Q: What is the target, and where does the binder sit on it?

A: The target is the Fe2OG dioxygenase domain of the PKHD-type hydroxylase Tgr7_2199 from Thioalkalivibrio sulfidiphilus. The site combines strands rich in aromatic residues with neighbouring loops, and the binder is a 122-residue nanobody. Every structure and every effect on binding here is computed by a predictive model, not measured.

Q: The target sequence is: KLSGAFFARYLPGMQYGAHVDDPVMGPEGGRYRTDVSVTVFIGEPQSYEGGELVVETDFGEQQVKLPAGHAVIYPSSSLHRVSPVTGGERLVAVAWAES

The starting nanobody is: QVQLVESGGGSVQPGESLRLSCQASGRGANLEAMAWYRQAPGKQRELVARIFRSGVELYGDSAWGRFTISRDNTRNTVYLQMTSLNVEDTAVYYCNGNHSRSMRPGGGDGYWGRGTQVTVSS

Predicted complex (target, then binder):
């Protein structure tokens, strides 16, 4: 099951600190499990500075900044963050899925 | 205890605009996240937009491209500028706030306003 998409917008000076996504979602009476986080890049990587998605793995940090229309899928349990945007705008769509 | 008070609702015709405001007051009113949700009759409440103290904005599918969320941290106030309204936007709009940095909405956690009615009809 795939959640609805949400569109996130970062202006210069903004970032998102390290966190994991909750693997169980929804209100108490309608909770469902989500195992996978999805980020779809909307802006071209050269149109903004910084704003890398950084995912922690057993092999170290993986920095992700893909061309517009491309997506990255990673475990919701992975610690991740968005590095500071220092120019332009970071626009992405985010969603969560049951594996 | 935080109190949230919405204003700006009303009746408009399709294609018109409205601006909603919500002010937080009380102890703890400098909230990490503030948001607008809406609920149309017979439908589940859905996130319209959320904004964090940092300024990062998050939009639901129904709002993207038409609505803009903003906040004034010094006044503990969040705004929703709605444009290109259509009949499907008719709903009660609720202000929400909490101290969570989670991008994902927590489904009913935190503080809620009483709601303001937005009606779009020709």
């Amino acid at each position: 099951k795939l959640s609805g998409a949400f569109f996130a917008r970062y202006l210069p000076g903004m970032q998102y600190g390290a966190h994991v996504d909750d693997p169980v979602m929804g209100p108490e009476g309608g909770r469902y499990r989500t195992d996978v986080s999805v980020t779809v890049f909307i802006g071209e990587p050269q149109s903004y500075e910084g704003g890398e998605l950084v995912v922690e793995t057993d092999f170290g940090e993986q920095q992700v900044k893909l061309p517009a229309g491309h997506a990255v899928i990673y475990p919701s349990s992975s610690l991740h963050r968005v590095s500071p945007v220092t120019g332009g705008e970071r626009l992405v769509a985010v969603a969560w899925a049951e594996s | 205890q935080v109190q949230l008070v919405e204003s700006g609702g009303g009746s408009v015709q399709p294609g018109e605009s409205l601006r909603l405001s919500c002010q937080a007051s009380g102890r703890g009113a400098n909230l990490e996240a503030m948001a607008w949700y809406r609920q149309a009759p017979g439908k589940q409440r859905e996130l319209v937009a959320r904004i964090f103290r940092s300024g990062v904005e998050l939009y639901g599918d129904s709002a993207w491209g038409r609505f803009t969320i903003s906040r004034d941290n010094t006044r503990n106030t969040v705004y929703l500028q709605m444009t290109s309204l259509n009949v499907e936007d008719t709903a009660v709009y609720y202000c929400n706030g909490n101290h969570s940095r989670s991008m994902r909405p927590g489904g009913g956690d935190g503080y809620w306003g009483r709601g303001t009615q937005v009606t779009v009809s020709s």

Numbering runs sequentially along each chain, not by an antibody scheme. Trial 1 is E57N in CDR2. What does it change?

A: Binder Glu57 holds target Arg9 through a backbone hydrogen bond and a salt bridge. With asparagine, predicted affinity is lower, so the start remains the running best. The backbone bond survives and binder Arg104 gains contact with target Asp21 and Asp22, but the salt bridge is gone. Losing that charge pair is the likely cost.

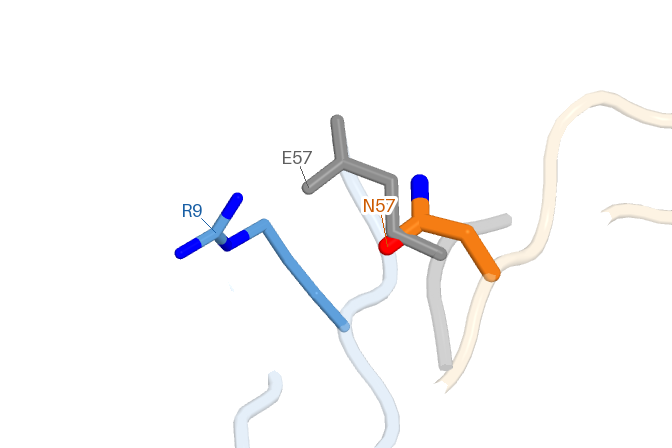
E57N beside target Arg9, with the old side chain in gray, the new one in orange and the target in blue. Only one of the repeated predictions is pictured each time, with dashes for its possible hydrogen bonds; the description keeps to bonds found in a majority of the models.

Q: Trial 2 is R104W, in CDR3. How does it fare?

A: Binder Arg104 lies against target Met25, Thr34 and Trp96, and hydrogen bonds to Thr34. Predicted affinity is about the same with tryptophan, and the substitution is not kept. Trp104 retains Met25 and Trp96 but gives up Thr34, while binder Met103 leaves target Ala8. The ring's nonpolar surface may roughly offset those losses.

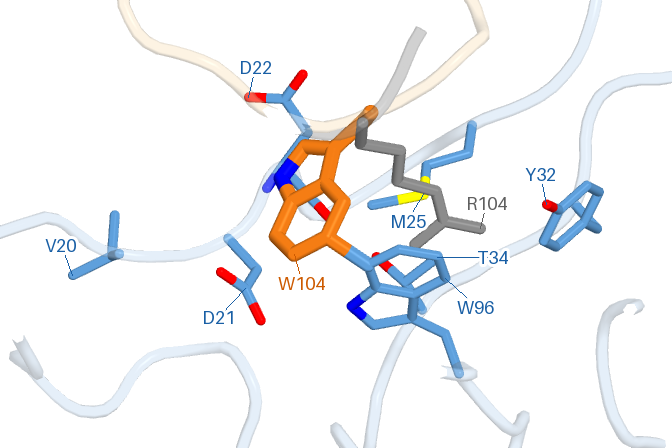
R104W with target residues including Met25, Thr34 and Trp96.

Q: What about R104E in trial 3?

A: It replaces the same arginine, beside target Met25, Thr34 and Trp96. Glutamate comes out ahead in the prediction and joins the running best. Glu104 meets target Phe6, Gly26 and Pro27, pairs its backbone with Gly26 and hydrogen bonds to Tyr32. Binder Ser102 also gains a hydrogen bond to target Asp22, though Met103 again loses target Ala8. A carboxylate is a good acceptor for a tyrosine hydroxyl, which probably helps settle CDR3 against this target loop.

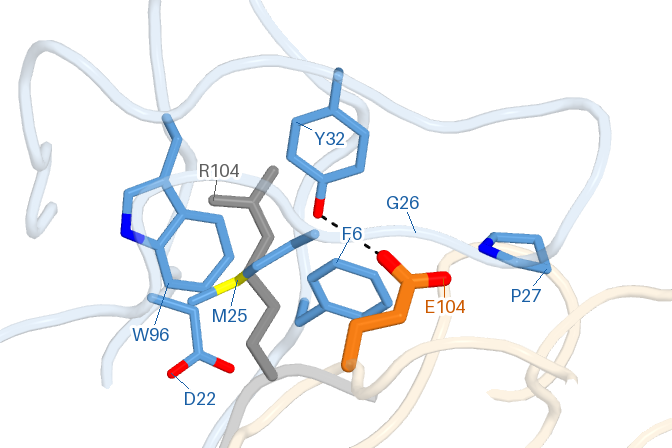
R104E with target residues including Phe6, Gly26, Pro27 and Tyr32.

Q: Trial 4 combines R101M and M103P. What happens?

A: Binder Arg101 hydrogen bonds through its backbone to target Tyr16, and Met103 now rests against target Tyr16 and Trp96. The pair is predicted to improve binding, and both are carried forward. Met101 keeps the hydrogen bond and adds packing against Tyr16. Pro103 nestles among target Phe6, Met25 and Trp96, while binder Leu58 loses Phe6. Added nonpolar contact and a stiffer loop are both plausible reasons, but this trial cannot separate them.

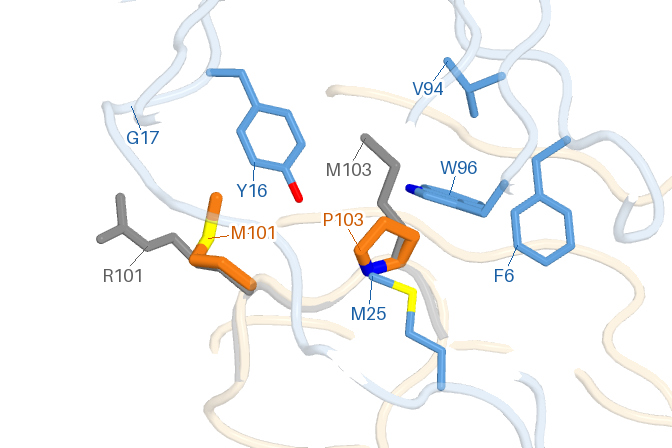
R101M and M103P with target residues including Phe6, Tyr16, Met25 and Trp96.

Q: Trial 5 is S54G, in CDR2. What does the serine do?

A: Binder Ser54 only grazes target Met14 and Gln15. With glycine, predicted affinity is much higher, making this the running best. Gly54 forms a backbone hydrogen bond with Gln15, and binder Val56 shifts from target Met14 to Tyr16. In CDR3, Met101 reaches target His19 and Ser102 bonds to the backbone of target Asp22, though Glu104 leaves target Pro27. Glycine's small size and backbone freedom probably let CDR2 close onto the target strand.

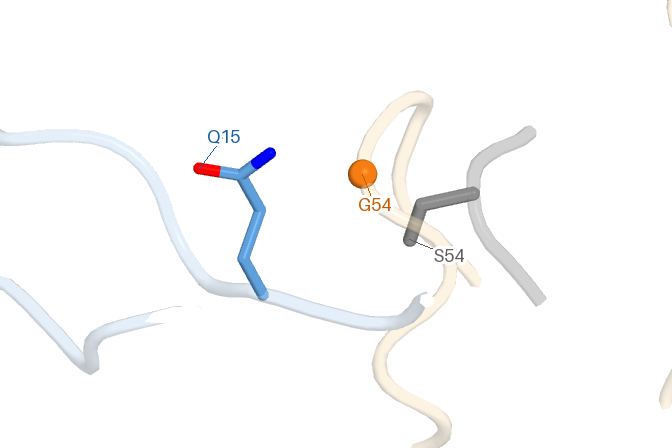
S54G beside target Gln15.

Q: And G54T in trial 6?

A: Binder Gly54 has that backbone bond with target Gln15. Threonine comes out far behind in the prediction, so glycine stays. Thr54 merely brushes target Met14 and Gln15, and the contacts that arrived with glycine revert. Threonine thus behaves like serine, suggesting that a side chain here obstructs the close backbone approach.

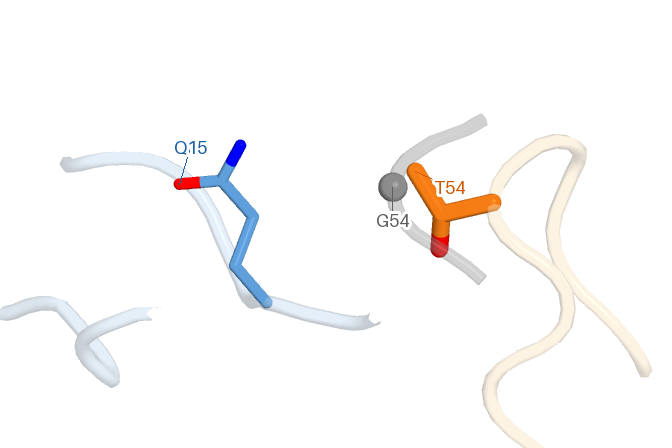
G54T beside target Gln15.

Q: Trial 7 is Y59I. What is expected there?

A: Binder Tyr59, in CDR2, pairs its backbone with target Phe7. Isoleucine is expected to hurt and is dropped. The pairing persists, but binder Gly54 loses its bond to target Gln15, and Val56 loses target Tyr16. The aromatic ring may help position CDR2 as a whole, even though the residue's direct bond uses only the backbone.

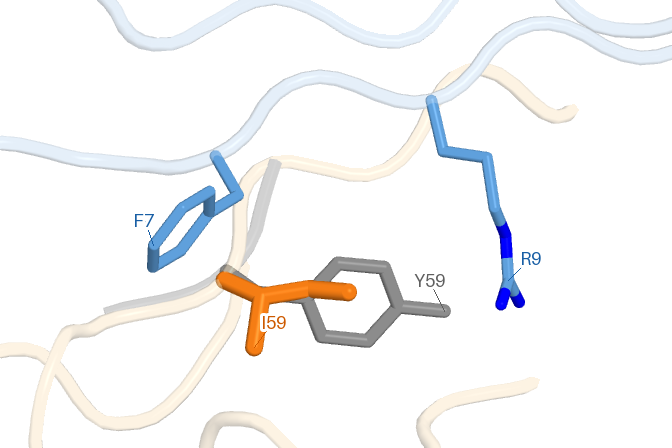
Y59I with target Phe7 and Arg9.

Q: What does M101G do in trial 8?

A: Binder Met101 lies along target Tyr16, Gly17 and His19, with its backbone bonded to Tyr16. Predicted affinity is much lower with glycine, and methionine is retained. Of those contacts, only the hydrogen bond remains. Binder Gly54, Val56 and Ser102 also lose their respective links to target Gln15, Tyr16 and the Asp22 backbone, although Glu104 regains target Pro27. The methionine side chain seems to brace both binder loops against the target.

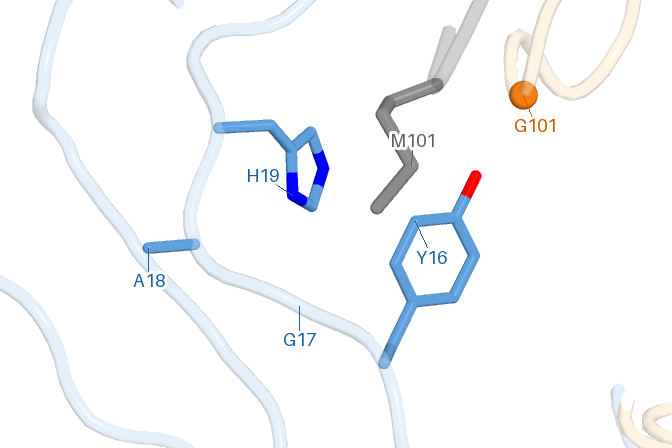
M101G with target Tyr16, Gly17, Ala18 and His19.

Q: Trial 9 is F52L. How does that compare?

A: Binder Phe52, in CDR2, leans on target Tyr16. Leucine is predicted to impair binding, so the running best stands. Leu52 still touches Tyr16, and binder Gly107 even gains a backbone bond with target Gly26, so the contacts do not explain the result. An aromatic ring may simply fit against the tyrosine better.

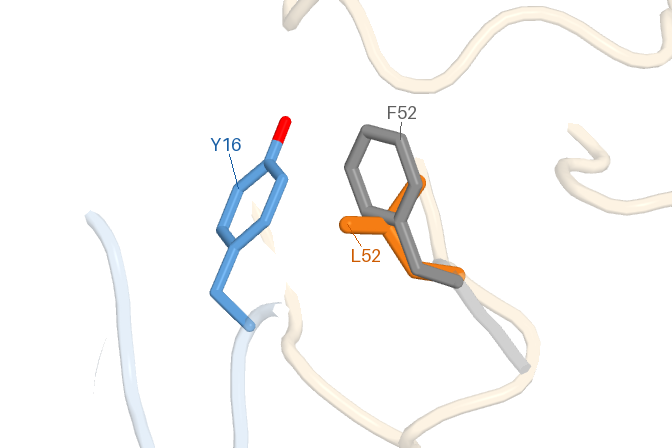
F52L beside target Tyr16.

Q: Trial 10 is E104D. What follows from that?

A: Binder Glu104 touches target Phe6, pairs its backbone with Gly26 and hydrogen bonds to Tyr32. Aspartate comes out about level in the prediction, and glutamate stays. Asp104 keeps those hydrogen bonds and lies against target Phe6 and Met25, while the backbone of binder Pro105 bonds to target Arg31. Either acid appears able to supply the polar contacts.

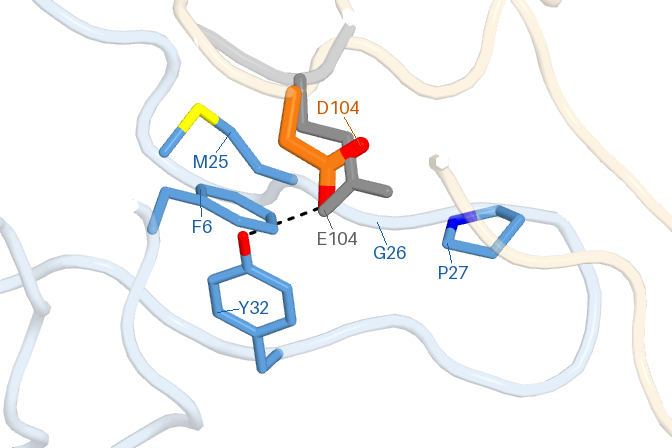
E104D with target residues including Phe6, Met25, Gly26 and Tyr32.

Q: What about Y59D in trial 11?

A: Binder Tyr59 is still paired with the backbone of target Phe7. Aspartate is expected to hurt greatly and is not kept. As with isoleucine, the pairing holds while binder Gly54 and Val56 lose target Gln15 and Tyr16. In addition, the binder's framework residue Trp64 parts from target Leu91. A small charged group is probably an even poorer stand-in for the ring near this nonpolar patch.

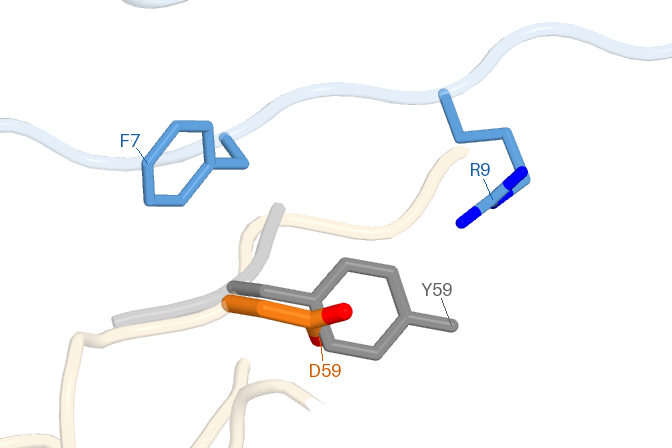
Y59D with target Phe7 and Arg9.

Q: Trial 12 is G55L, in CDR2. How does it fare?

A: Binder Gly55 makes only glancing contact with target Met14 and Gln15. Leucine comes out behind in the prediction, so glycine remains. Leu55 settles against Met14, and binder Val56 gains Gln15. These gains do not account for the outcome, though the turn may favor a backbone shape that glycine adopts more easily.

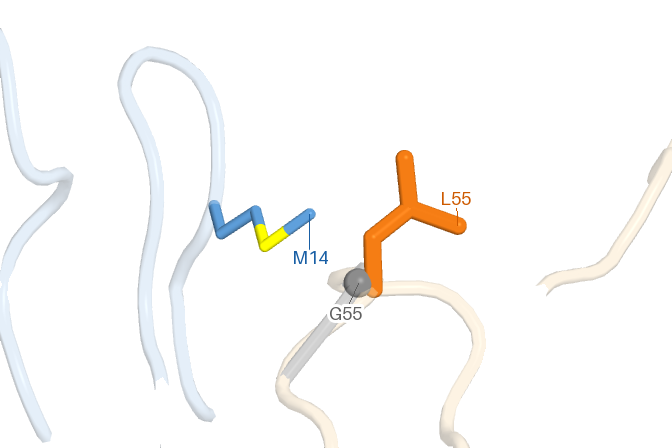
G55L beside target Met14.

Q: And L58W in trial 13?

A: Binder Leu58, in CDR2, sits against target Ala8. With tryptophan, predicted affinity is far lower, and leucine is retained. Trp58 spreads over target Phe6, Ala8, Tyr16, Val94 and Trp96, but binder Gly54 loses its bond to target Gln15 and Val56 leaves Tyr16. The bulky ring probably wedges CDR2 away, so touching more of the target need not mean a better fit.

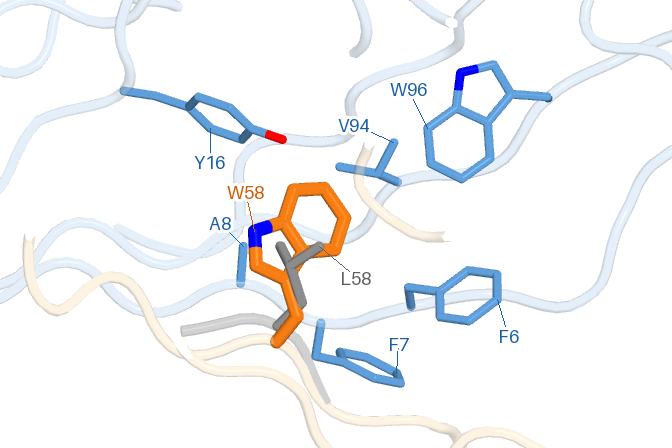
L58W with target residues including Phe6, Ala8, Tyr16, Val94 and Trp96.

Q: Trial 14 is E104P. What happens?

A: Binder Glu104 contacts target Phe6 and hydrogen bonds with Gly26 and Tyr32. Proline is predicted to impair binding severely, leaving the running best unchanged. Pro104 lies against target Asp21, Met25 and Trp96 without those bonds. Nearby packing rearranges, with binder Pro103 trading target Met25 for Tyr16, and Gly54 loses its bond to target Gln15. Proline has neither a backbone NH nor a carboxylate, which likely leaves it unable to anchor the loop in the same way.

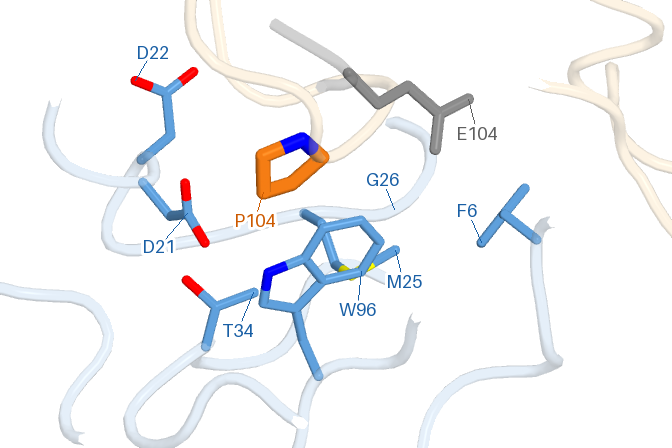
E104P with target residues including Asp21, Met25, Gly26 and Trp96.

Q: Trial 15 combines G54Y and P105V. What do they change?

A: Binder Gly54 bonds to the backbone of target Gln15, while Pro105 in CDR3 only skims target Asp22, Gly26 and Arg31. Predicted affinity is essentially unchanged, and neither substitution is carried forward. Tyr54 loses the Gln15 bond and makes little contact. Val105 rests on target Gly26 and Pro27, taking over the Gly26 backbone bond from binder Glu104. Binder Arg45, Glu57 and Glu104 gain target Pro27, Met14 and Met25, respectively. A gain at 105 may offset a loss at 54, but neither substitution appears alone.

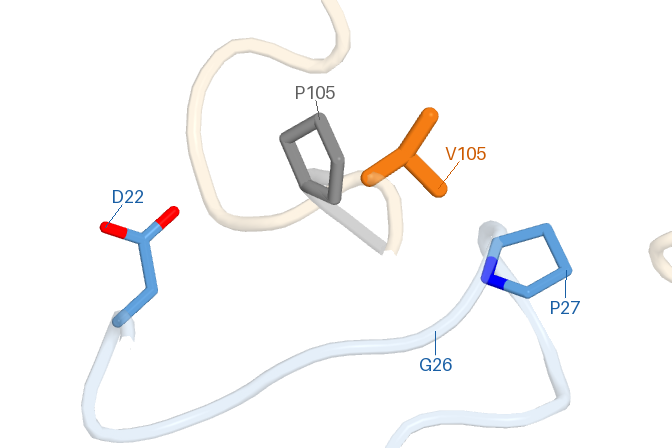
P105V with target Asp22, Gly26 and Pro27.

Q: Trial 16 combines Y59L and S102W. How do they compare?

A: Binder Tyr59 pairs with target Phe7, and Ser102 in CDR3 tucks against target Asp22, hydrogen bonding to its side chain and backbone. The pair comes out far behind in the prediction and is dropped. The binder's placement is too uncertain for new contacts to be described. Other replacements of Tyr59 are also unfavorable, and tryptophan is unlikely to mimic a small hydroxyl, so either or both could be responsible.

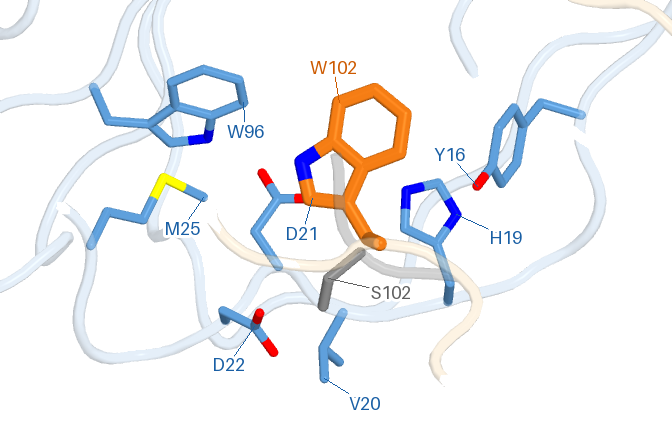
S102W with target residues including His19, Asp21, Asp22 and Met25.

Q: Which design is best overall?

A: It carries S54G, R101M, M103P and R104E, and has a confidently modelled interface and much higher predicted affinity than the start. Its sequence is: QVQLVESGGGSVQPGESLRLSCQASGRGANLEAMAWYRQAPGKQRELVARIFRGGVELYGDSAWGRFTISRDNTRNTVYLQMTSLNVEDTAVYYCNGNHSMSPEPGGGDGYWGRGTQVTVSS

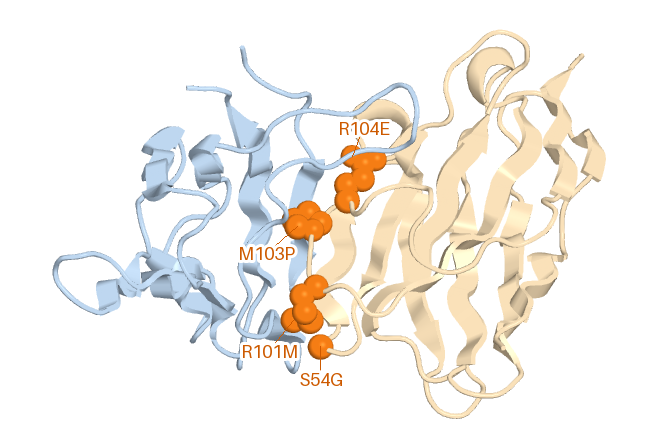
The whole final complex, with the target in pale blue, the binder in pale orange and the side chains that differ from the start as orange spheres.

Q: What does this target want from a binder?

A: The predictions favor a CDR2 that lies close along the target strands, with binder Gly54, Glu57 and Tyr59 bonded to the backbones of target Gln15, Arg9 and Phe7. That arrangement does best with glycines at 54 and 55, an acid at 57, aromatic rings at 52 and 59, and moderately sized leucine at 58. Binder Val56 covers target Tyr10 and Tyr16, while framework Leu47 and Trp64 cover target Phe6, Phe7 and Leu91.

In CDR3, they favor methionine at 101 along target Tyr16 to His19, and an acid at 104 to engage target Gly26 and Tyr32. Binder Ser102 against target Asp22 and Pro103 against target Asp21, Met25 and Trp96 complete the modelled interface, though neither is varied alone. The predictions argue against removing the charge at 57, the rings at 52 and 59 or the side chain at 101, and against proline at 104. They also disfavor serine or threonine at 54 and extra bulk at 55 or 58, even where that bulk adds contacts.